# Replacements at a Nanobody Interface with a DUF2811 Domain

## The surface and the starting contacts

The target is a DUF2811 domain-containing protein from Nostocaceae, a small helical domain. The site poses a mixed problem. Its centre is greasy and partly aromatic, formed by the target's L41, L44, Y57, L58, L61 and F62, while its rim carries charged and polar groups, among them R33, R51, S54 and Q55. A binder has to cover the greasy part with side chains of suitable size and still satisfy the polar edge.

Target sequence: MNSTQNIFTTLPETLHQSLNTYLEKHPDWDEHRLITAAISLFLLQNADGDRGVSQVYLETLFRCG

The binder is a nanobody of 118 residues. Residues are numbered sequentially along each chain, not by an antibody numbering scheme.

Starting binder sequence: QVKLEESGGGLVQAGGSLRLSCAASGRTFDGDVMGWFRQTPGKERELVAAILEWLRSIHYADSVKGRFTISRDNAKSTVYLQMNSLKPEDTAVYYCAAFDQAEKSQYWGPGTQVTVSS

The two are predicted to dock like this:
């Protein structure tokens, strides 16, 4: 996994506020890790077992440090 | 608290086999993710294999696919890694890992050394 791609979007204000509240309470998570895990899980649950997505998901859940 | 303990590491000749075990104790995992990572000195830990119980799926790194097999005994909360056709490049400390979906937290074992001599 050597390349990344930026995406730009907006979130509904209440979702963004809830996200920030969660991150304040859980310092082992950050916005990038949380969003990456959530998107990966959605794709794994709703698509045919993409190996690249499962690797990203697992590496996101198991941060080494 | 969840504790993970690996066993089964050691020294083996290239082409040989080893079976690693990881016992989870403490509270029960309920459909969580369990798997194996490995690390060589000076490098980051790398994913080897994992069972994604919720998704009824298994993931293997490309470098071990076809040679390693991960399995799980849910009755004992134990995960196994059968390592066949071992190569010197498989030499590493192997870590058992688990992710608790309820707490959104990761757990790691202390690691077990696997050394594959040429």
């Amino acid at each position: 996994m050597n390349s990344t791609q930026n995406i730009f979007t907006t979130l509904p204000e209440t979702l963004h506020q809830s996200l920030n509240t969660y991150l304040e309470k859980h310092p082992d998570w950050d916005e990038h890790r949380l969003i990456t895990a959530a998107i990966s899980l959605f794709l794994l649950q709703n698509a045919d077992g993409d190996r690249g997505v499962s690797q990203v998901y697992l590496e996101t859940l198991f941060r080494c440090g | 608290q969840v504790k993970l303990e690996e066993s089964g590491g050691g020294l083996v000749q290239a082409g040989g086999s080893l079976r690693l075990s990881c016992a989870a104790s403490g509270r029960t995992f309920d459909g969580d993710v369990m798997g194996w990572f490995r690390q060589t000195p000076g490098k980051e830990r790398e994913l080897v294999a994992a069972i994604l119980e919720w998704l009824r799926s298994i993931h293997y790194a490309d470098s071990v696919k076809g040679r390693f097999t991960i399995s799980r005994d849910n009755a004992k909360s134990t995960v196994y890694l059968q390592m066949n056709s071992l190569k010197p490049e498989d030499t590493a400390v192997y870590y058992c890992a688990a992710f608790d979906q309820a707490e959104k937290s990761q757990y790691w074992g202390p690691g077990t050394q696997v050394t594959v001599s040429s």

In the starting model, the binder's V33, A97, F99 and W108 lie against the target's F62, and its L47, A50, L52 and H59 meet the target's L58. At the rim, the binder's D62 forms a salt bridge with the target's R51, and its H59 hydrogen-bonds to the target's S54.

Everything reported here is computed: a structure prediction model supplies both the complexes and the interface score that settles each outcome, and no assay has been run. Each trial is compared with the parent, the best design reached so far.

## CDR2 and the neighbouring CDR1 contact

Trial 1 makes the replacement L52M in CDR2. In the parent, L52 touches the target's Y57 and L58. L52M leaves the predicted hold of the binder on the target tighter than the parent's, and M52 is carried forward. The new side chain meets the same two target residues. Methionine is also nonpolar, so the greasy contact is kept, but the contacts alone do not explain the gain.

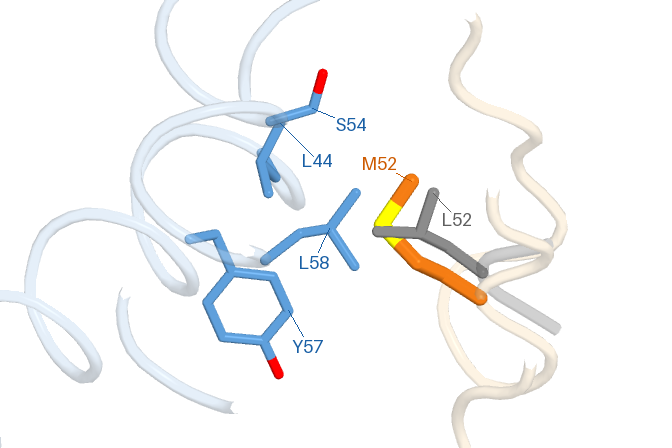
Close-up of L52M, with the old side chain in gray, the new one in orange and the target's L44, S54, Y57 and L58 in blue. Each close-up shows one of several predicted models, with close polar atoms joined by dashes; a bond that most other predictions lack is treated as absent in the text.

Trial 2 examines L55H, also in CDR2. L55 in the parent sits against the target's L41, L44 and Q45. Binding to the target is predicted to be diminished by the replacement, and the parent stands. H55 keeps contact only with L44, where its side chain also hydrogen-bonds to the backbone. The binder's neighbouring W54 now reaches L41, L44 and Q45. A likely reason for the loss is that histidine is more polar than leucine and suits this greasy patch less well.

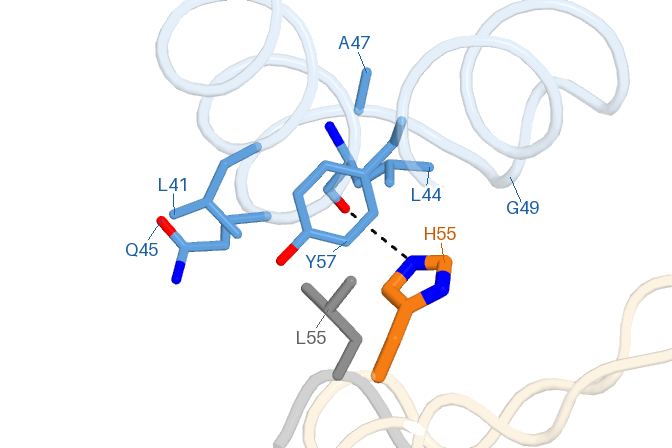
Close-up of L55H with the target's L41, L44, Q45, A47, G49 and Y57.

Trial 3 turns to CDR1 with V33P. V33 rests on the target's F62. When V33P is introduced into the parent, predicted binding to the target is weakened, and the replacement is dropped. P33 still touches F62, so the listed contacts do not account for the decline.

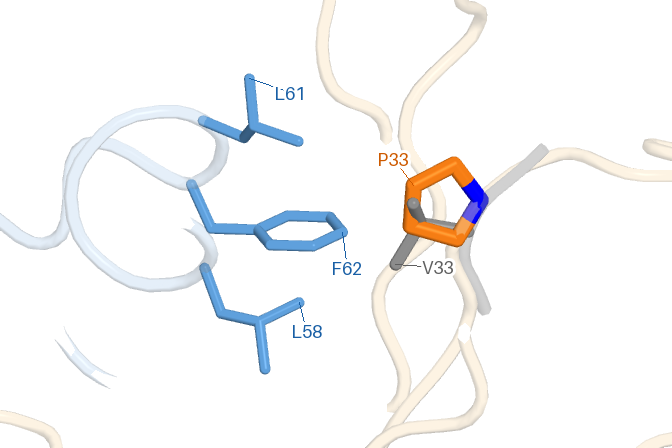
Close-up of V33P with the target's L58, L61 and F62.

Trial 4 returns to CDR2 with L55G, which removes the side chain that meets the target's L41, L44 and Q45. The predicted interface after L55G is plausibly less stable, and the parent is retained. G55 makes no lasting contact with the target. The probable cause is simple: glycine has no side chain with which to cover the greasy surface.

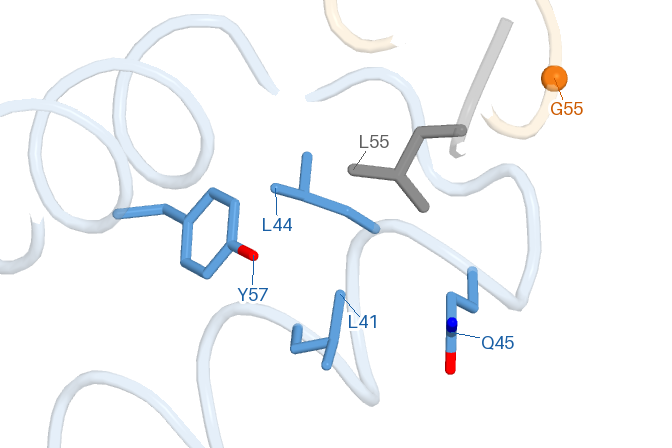
Close-up of L55G with the target's L41, L44, Q45 and Y57.

Trial 5 tests L55K at the same position, again in place of a leucine that touches the target's L41, L44 and Q45. When L55K is introduced into the parent, predicted binding to the target declines, and the parent does not change. K55 touches L44 alone. The binder's W54 picks up contacts with L41, L44 and Q45, while its H59 loses the hydrogen bond to the target's S54. Placing a positive charge beside leucines probably contributes to the loss.

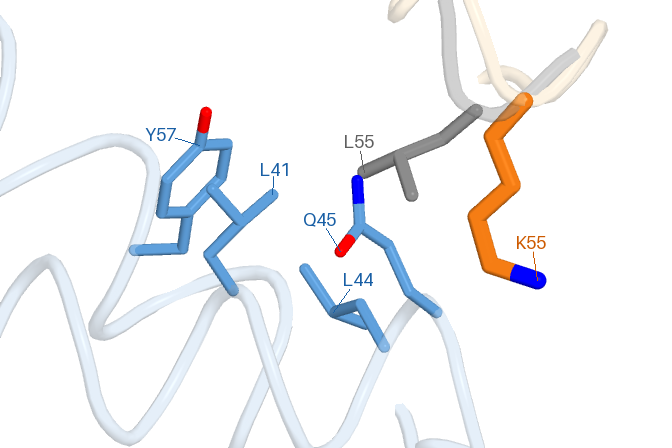
Close-up of L55K with the target's L41, L44, Q45 and Y57.

## CDR3 against the aromatic end, and the centre of CDR2

Trial 6 makes the replacement Q101I in CDR3. In the parent, the side chain of Q101 hydrogen-bonds to the target's Y57. Scoring Q101I suggests poorer predicted binding to the target, so Q101 stays. I101 has no steady partner on the target, although the binder's W54 gains contact with Q45. Isoleucine's side chain cannot form a hydrogen bond, and the loss of that link to Y57 is a reasonable explanation.

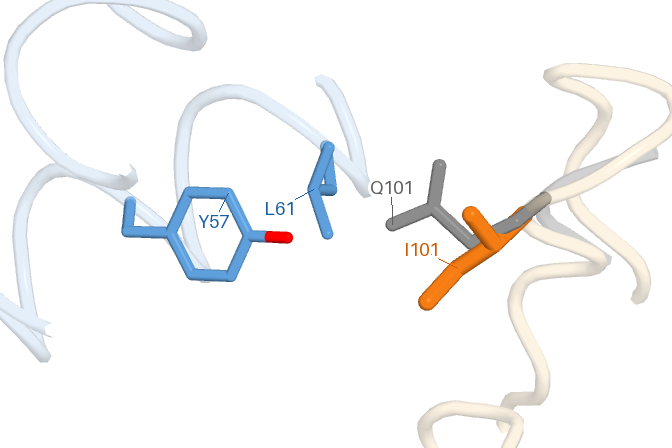
Close-up of Q101I with the target's Y57 and L61.

Trial 7 examines M52F in CDR2, at the position where the parent's M52 meets the target's Y57 and L58. M52F leaves the modelled hold on the target much looser than the parent's, and M52 remains. F52 keeps both contacts and adds S54, but elsewhere the binder's F37 loses the target's C64 and its L55 loses L41. The bulkier, rigid aromatic ring may disturb the surrounding fit.

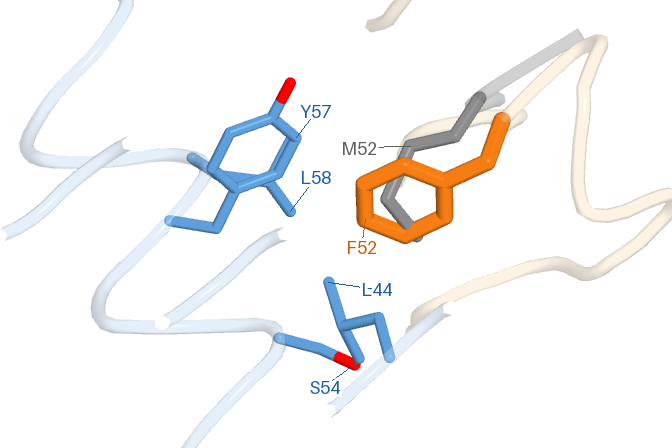
Close-up of M52F with the target's L44, S54, Y57 and L58.

Trial 8 introduces F99W in CDR3. F99 lies against the target's W29, L61 and F62. Binding to the target is predicted to be diminished by the replacement, and the parent is kept. W99 still reaches all three residues, but the binder's K104 loses both its contact with W29 and its backbone hydrogen bond there. The larger ring may fit less well beside K104.

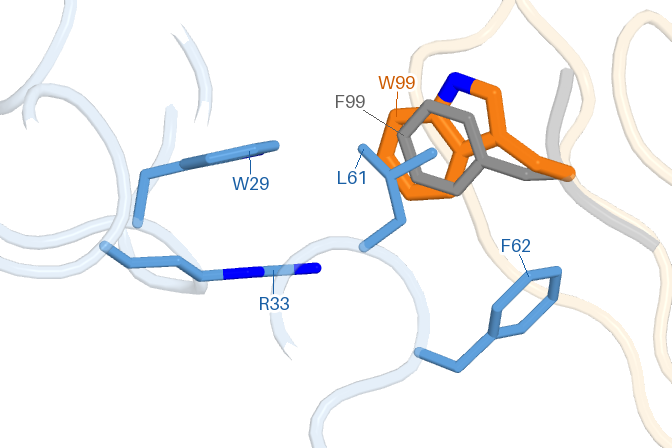
Close-up of F99W with the target's W29, R33, L61 and F62.

Trial 9 places valine at the same position, F99V, again replacing a phenylalanine that touches W29, L61 and F62. With F99V introduced into the parent, predicted binding to the target is weakened, and F99 stays. V99 retains L61 and F62 but not W29, and K104 again loses its contact and backbone hydrogen bond with W29. Valine is smaller and not aromatic, which probably leaves W29 poorly covered.

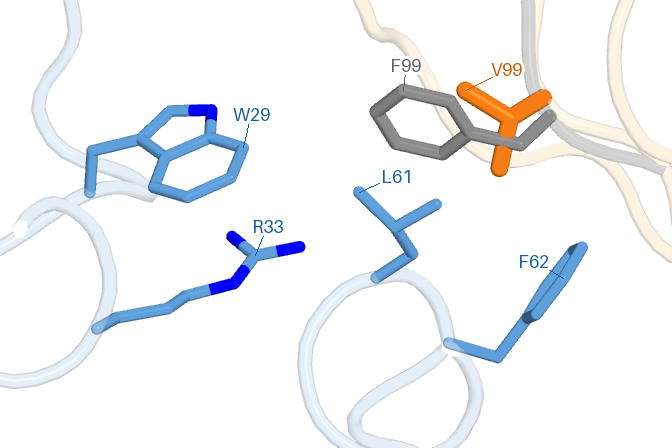
Close-up of F99V with the target's W29, R33, L61 and F62.

## The loop edges and the core contacts

Trial 10 makes the replacement G31L in CDR1. G31 has no steady contact with the target. The predicted interface after G31L is plausibly more stable than the parent's, and L31 is carried forward. L31 makes no steady contact with the target either, so the contacts give no reason for the gain.

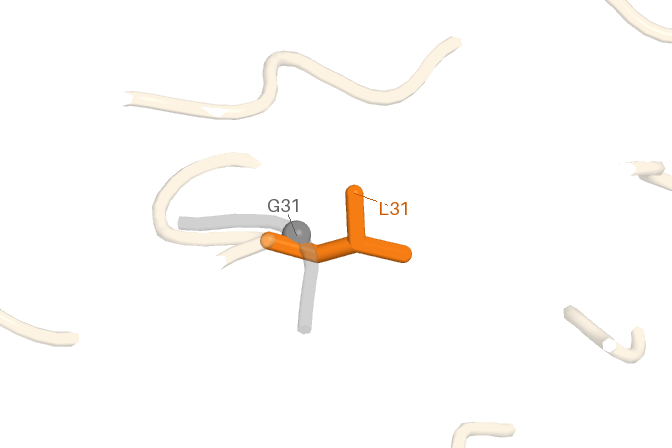
Close-up of G31L, with no target residue close enough to be drawn.

Trial 11 introduces Q106P in CDR3. Q106 touches the target's F62, and its side chain hydrogen-bonds to the backbone of R63. When Q106P is introduced into the parent, predicted binding to the target improves, and P106 joins the parent. P106 keeps F62 but gives up the hydrogen bond. That bond therefore seems dispensable in the model, though the contacts do not show what makes up for it.

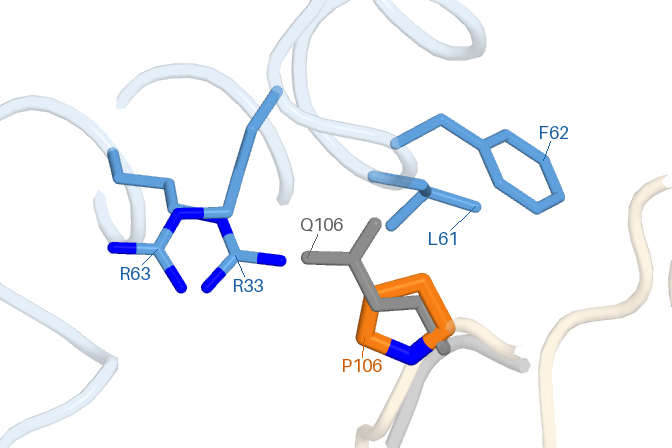
Close-up of Q106P with the target's R33, L61, F62 and R63.

Trial 12 examines L55R in CDR2, where L55 still covers the target's L41, L44 and Q45. Scoring L55R suggests much poorer predicted binding to the target, and L55 is retained. R55 holds no lasting contact. The binder's W54 moves onto L41, L44 and Q45, while its Q101 loses the hydrogen bond to Y57. A long, charged side chain is probably a poor match for this greasy patch.

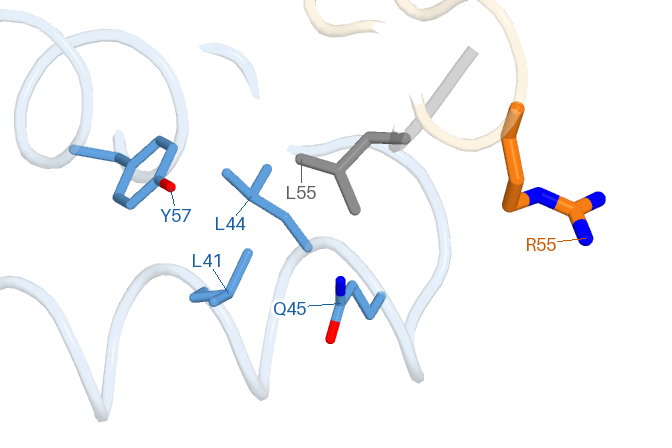
Close-up of L55R with the target's L41, L44, Q45 and Y57.

Trial 13 tries L55F, in place of the same leucine and its contacts with L41, L44 and Q45. L55F leaves the predicted hold on the target looser than the parent's, so the parent stands. F55 keeps all three contacts and adds Y57, and the binder's M52 gains S54. The added contacts do not explain the loss; greasy character alone is evidently not enough here.

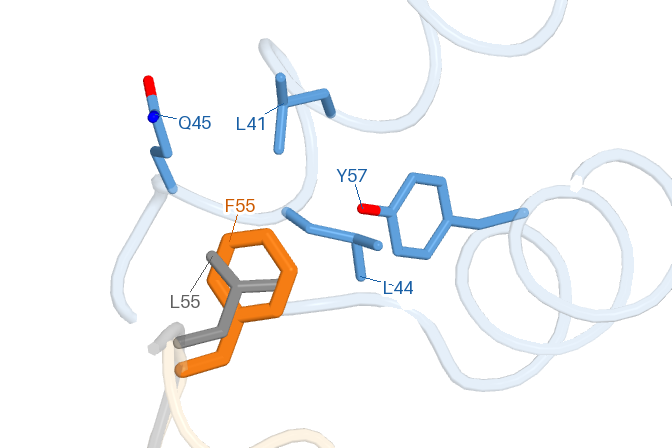
Close-up of L55F with the target's L41, L44, Q45 and Y57.

Trial 14 introduces V33W in CDR1, where V33 touches the target's F62. Binding to the target is predicted to be strongly diminished by the replacement, and V33 remains. W33 meets both L58 and F62, yet the binder's F99 loses W29 and its Q101 loses the hydrogen bond to Y57. Tryptophan's much greater bulk plausibly disturbs these CDR3 contacts.

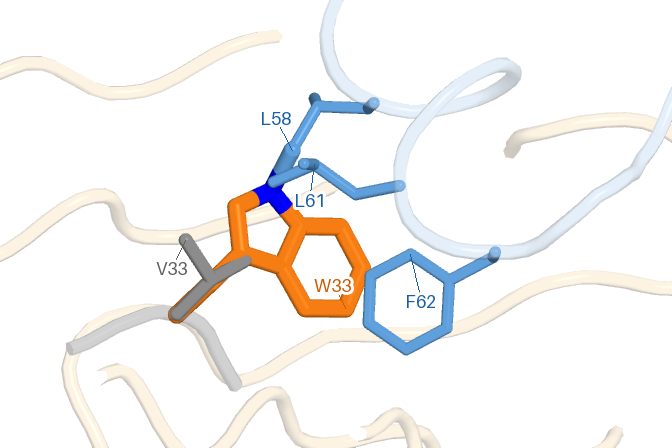
Close-up of V33W with the target's L58, L61 and F62.

Trial 15 makes the replacement F99I in CDR3, at the residue that touches W29, L61 and F62. With F99I introduced into the parent, predicted binding to the target is weakened by a wide margin, and F99 is kept. I99 reaches L61 and F62 but not W29. The binder also loses K104's backbone hydrogen bond to W29 and Q101's hydrogen bond to Y57. As with valine, the missing aromatic ring is a likely factor.

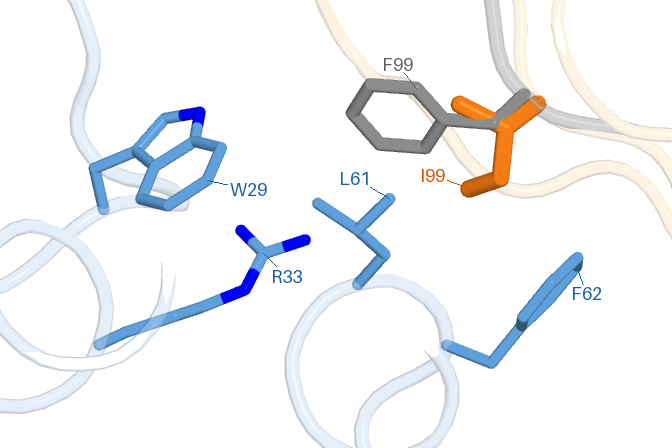
Close-up of F99I with the target's W29, R33, L61 and F62.

Trial 16 examines S105H in CDR3. S105 has only marginal contact with the target's D28. The predicted interface after S105H is plausibly about as stable as before, and the parent is unchanged. H105 has the same marginal contact, consistent with a position that contributes little.

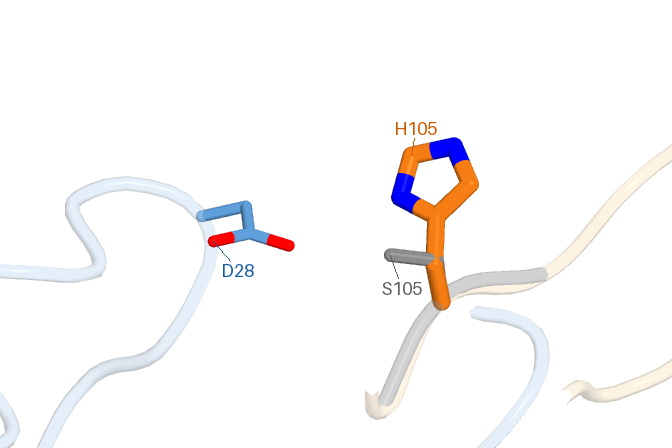
Close-up of S105H with the target's D28.

## The resulting binder and what the site favors

The best design carries L52M + G31L + Q106P, and its predicted binding is far better than that of the starting binder.

Final binder sequence: QVKLEESGGGLVQAGGSLRLSCAASGRTFDLDVMGWFRQTPGKERELVAAIMEWLRSIHYADSVKGRFTISRDNAKSTVYLQMNSLKPEDTAVYYCAAFDQAEKSPYWGPGTQVTVSS

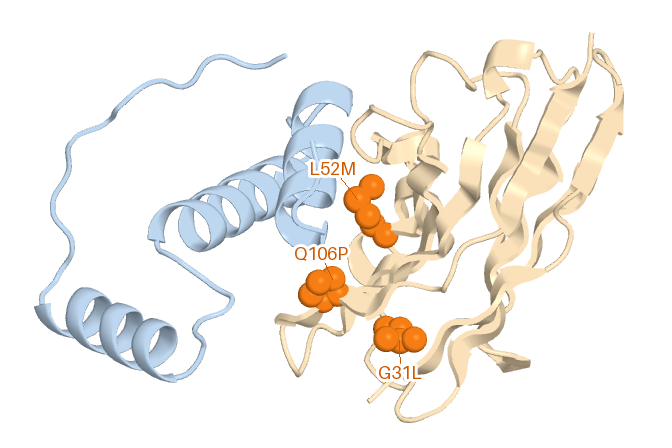
The whole final complex, with the target in pale blue, the binder in pale orange and the side chains that differ from the start as orange spheres.

The predictions favor a binder that fits the greasy centre closely. At position 55, facing the target's L41, L44 and Q45, leucine outperforms glycine, histidine, lysine, arginine and phenylalanine; the site appears to want a nonpolar side chain of moderate size, and charge is best avoided. Position 52, over Y57 and L58, favors methionine over leucine, with phenylalanine far behind. Position 33, against F62, favors valine over proline and, by a wide margin, over tryptophan.

Position 99 favors phenylalanine: valine and isoleucine lose W29, while tryptophan keeps it but still does worse. Position 101 favors glutamine over isoleucine, consistent with a useful hydrogen bond to Y57. The gains from L31 and P106 are predicted but not explained by contacts, so they are weaker grounds for a general rule. The salt bridge between the binder's D62 and the target's R51 persists in the final model, but no trial tests its worth. Across the site, extra contacts alone are a poor guide, since larger aromatic replacements can add them and still weaken the predicted interface.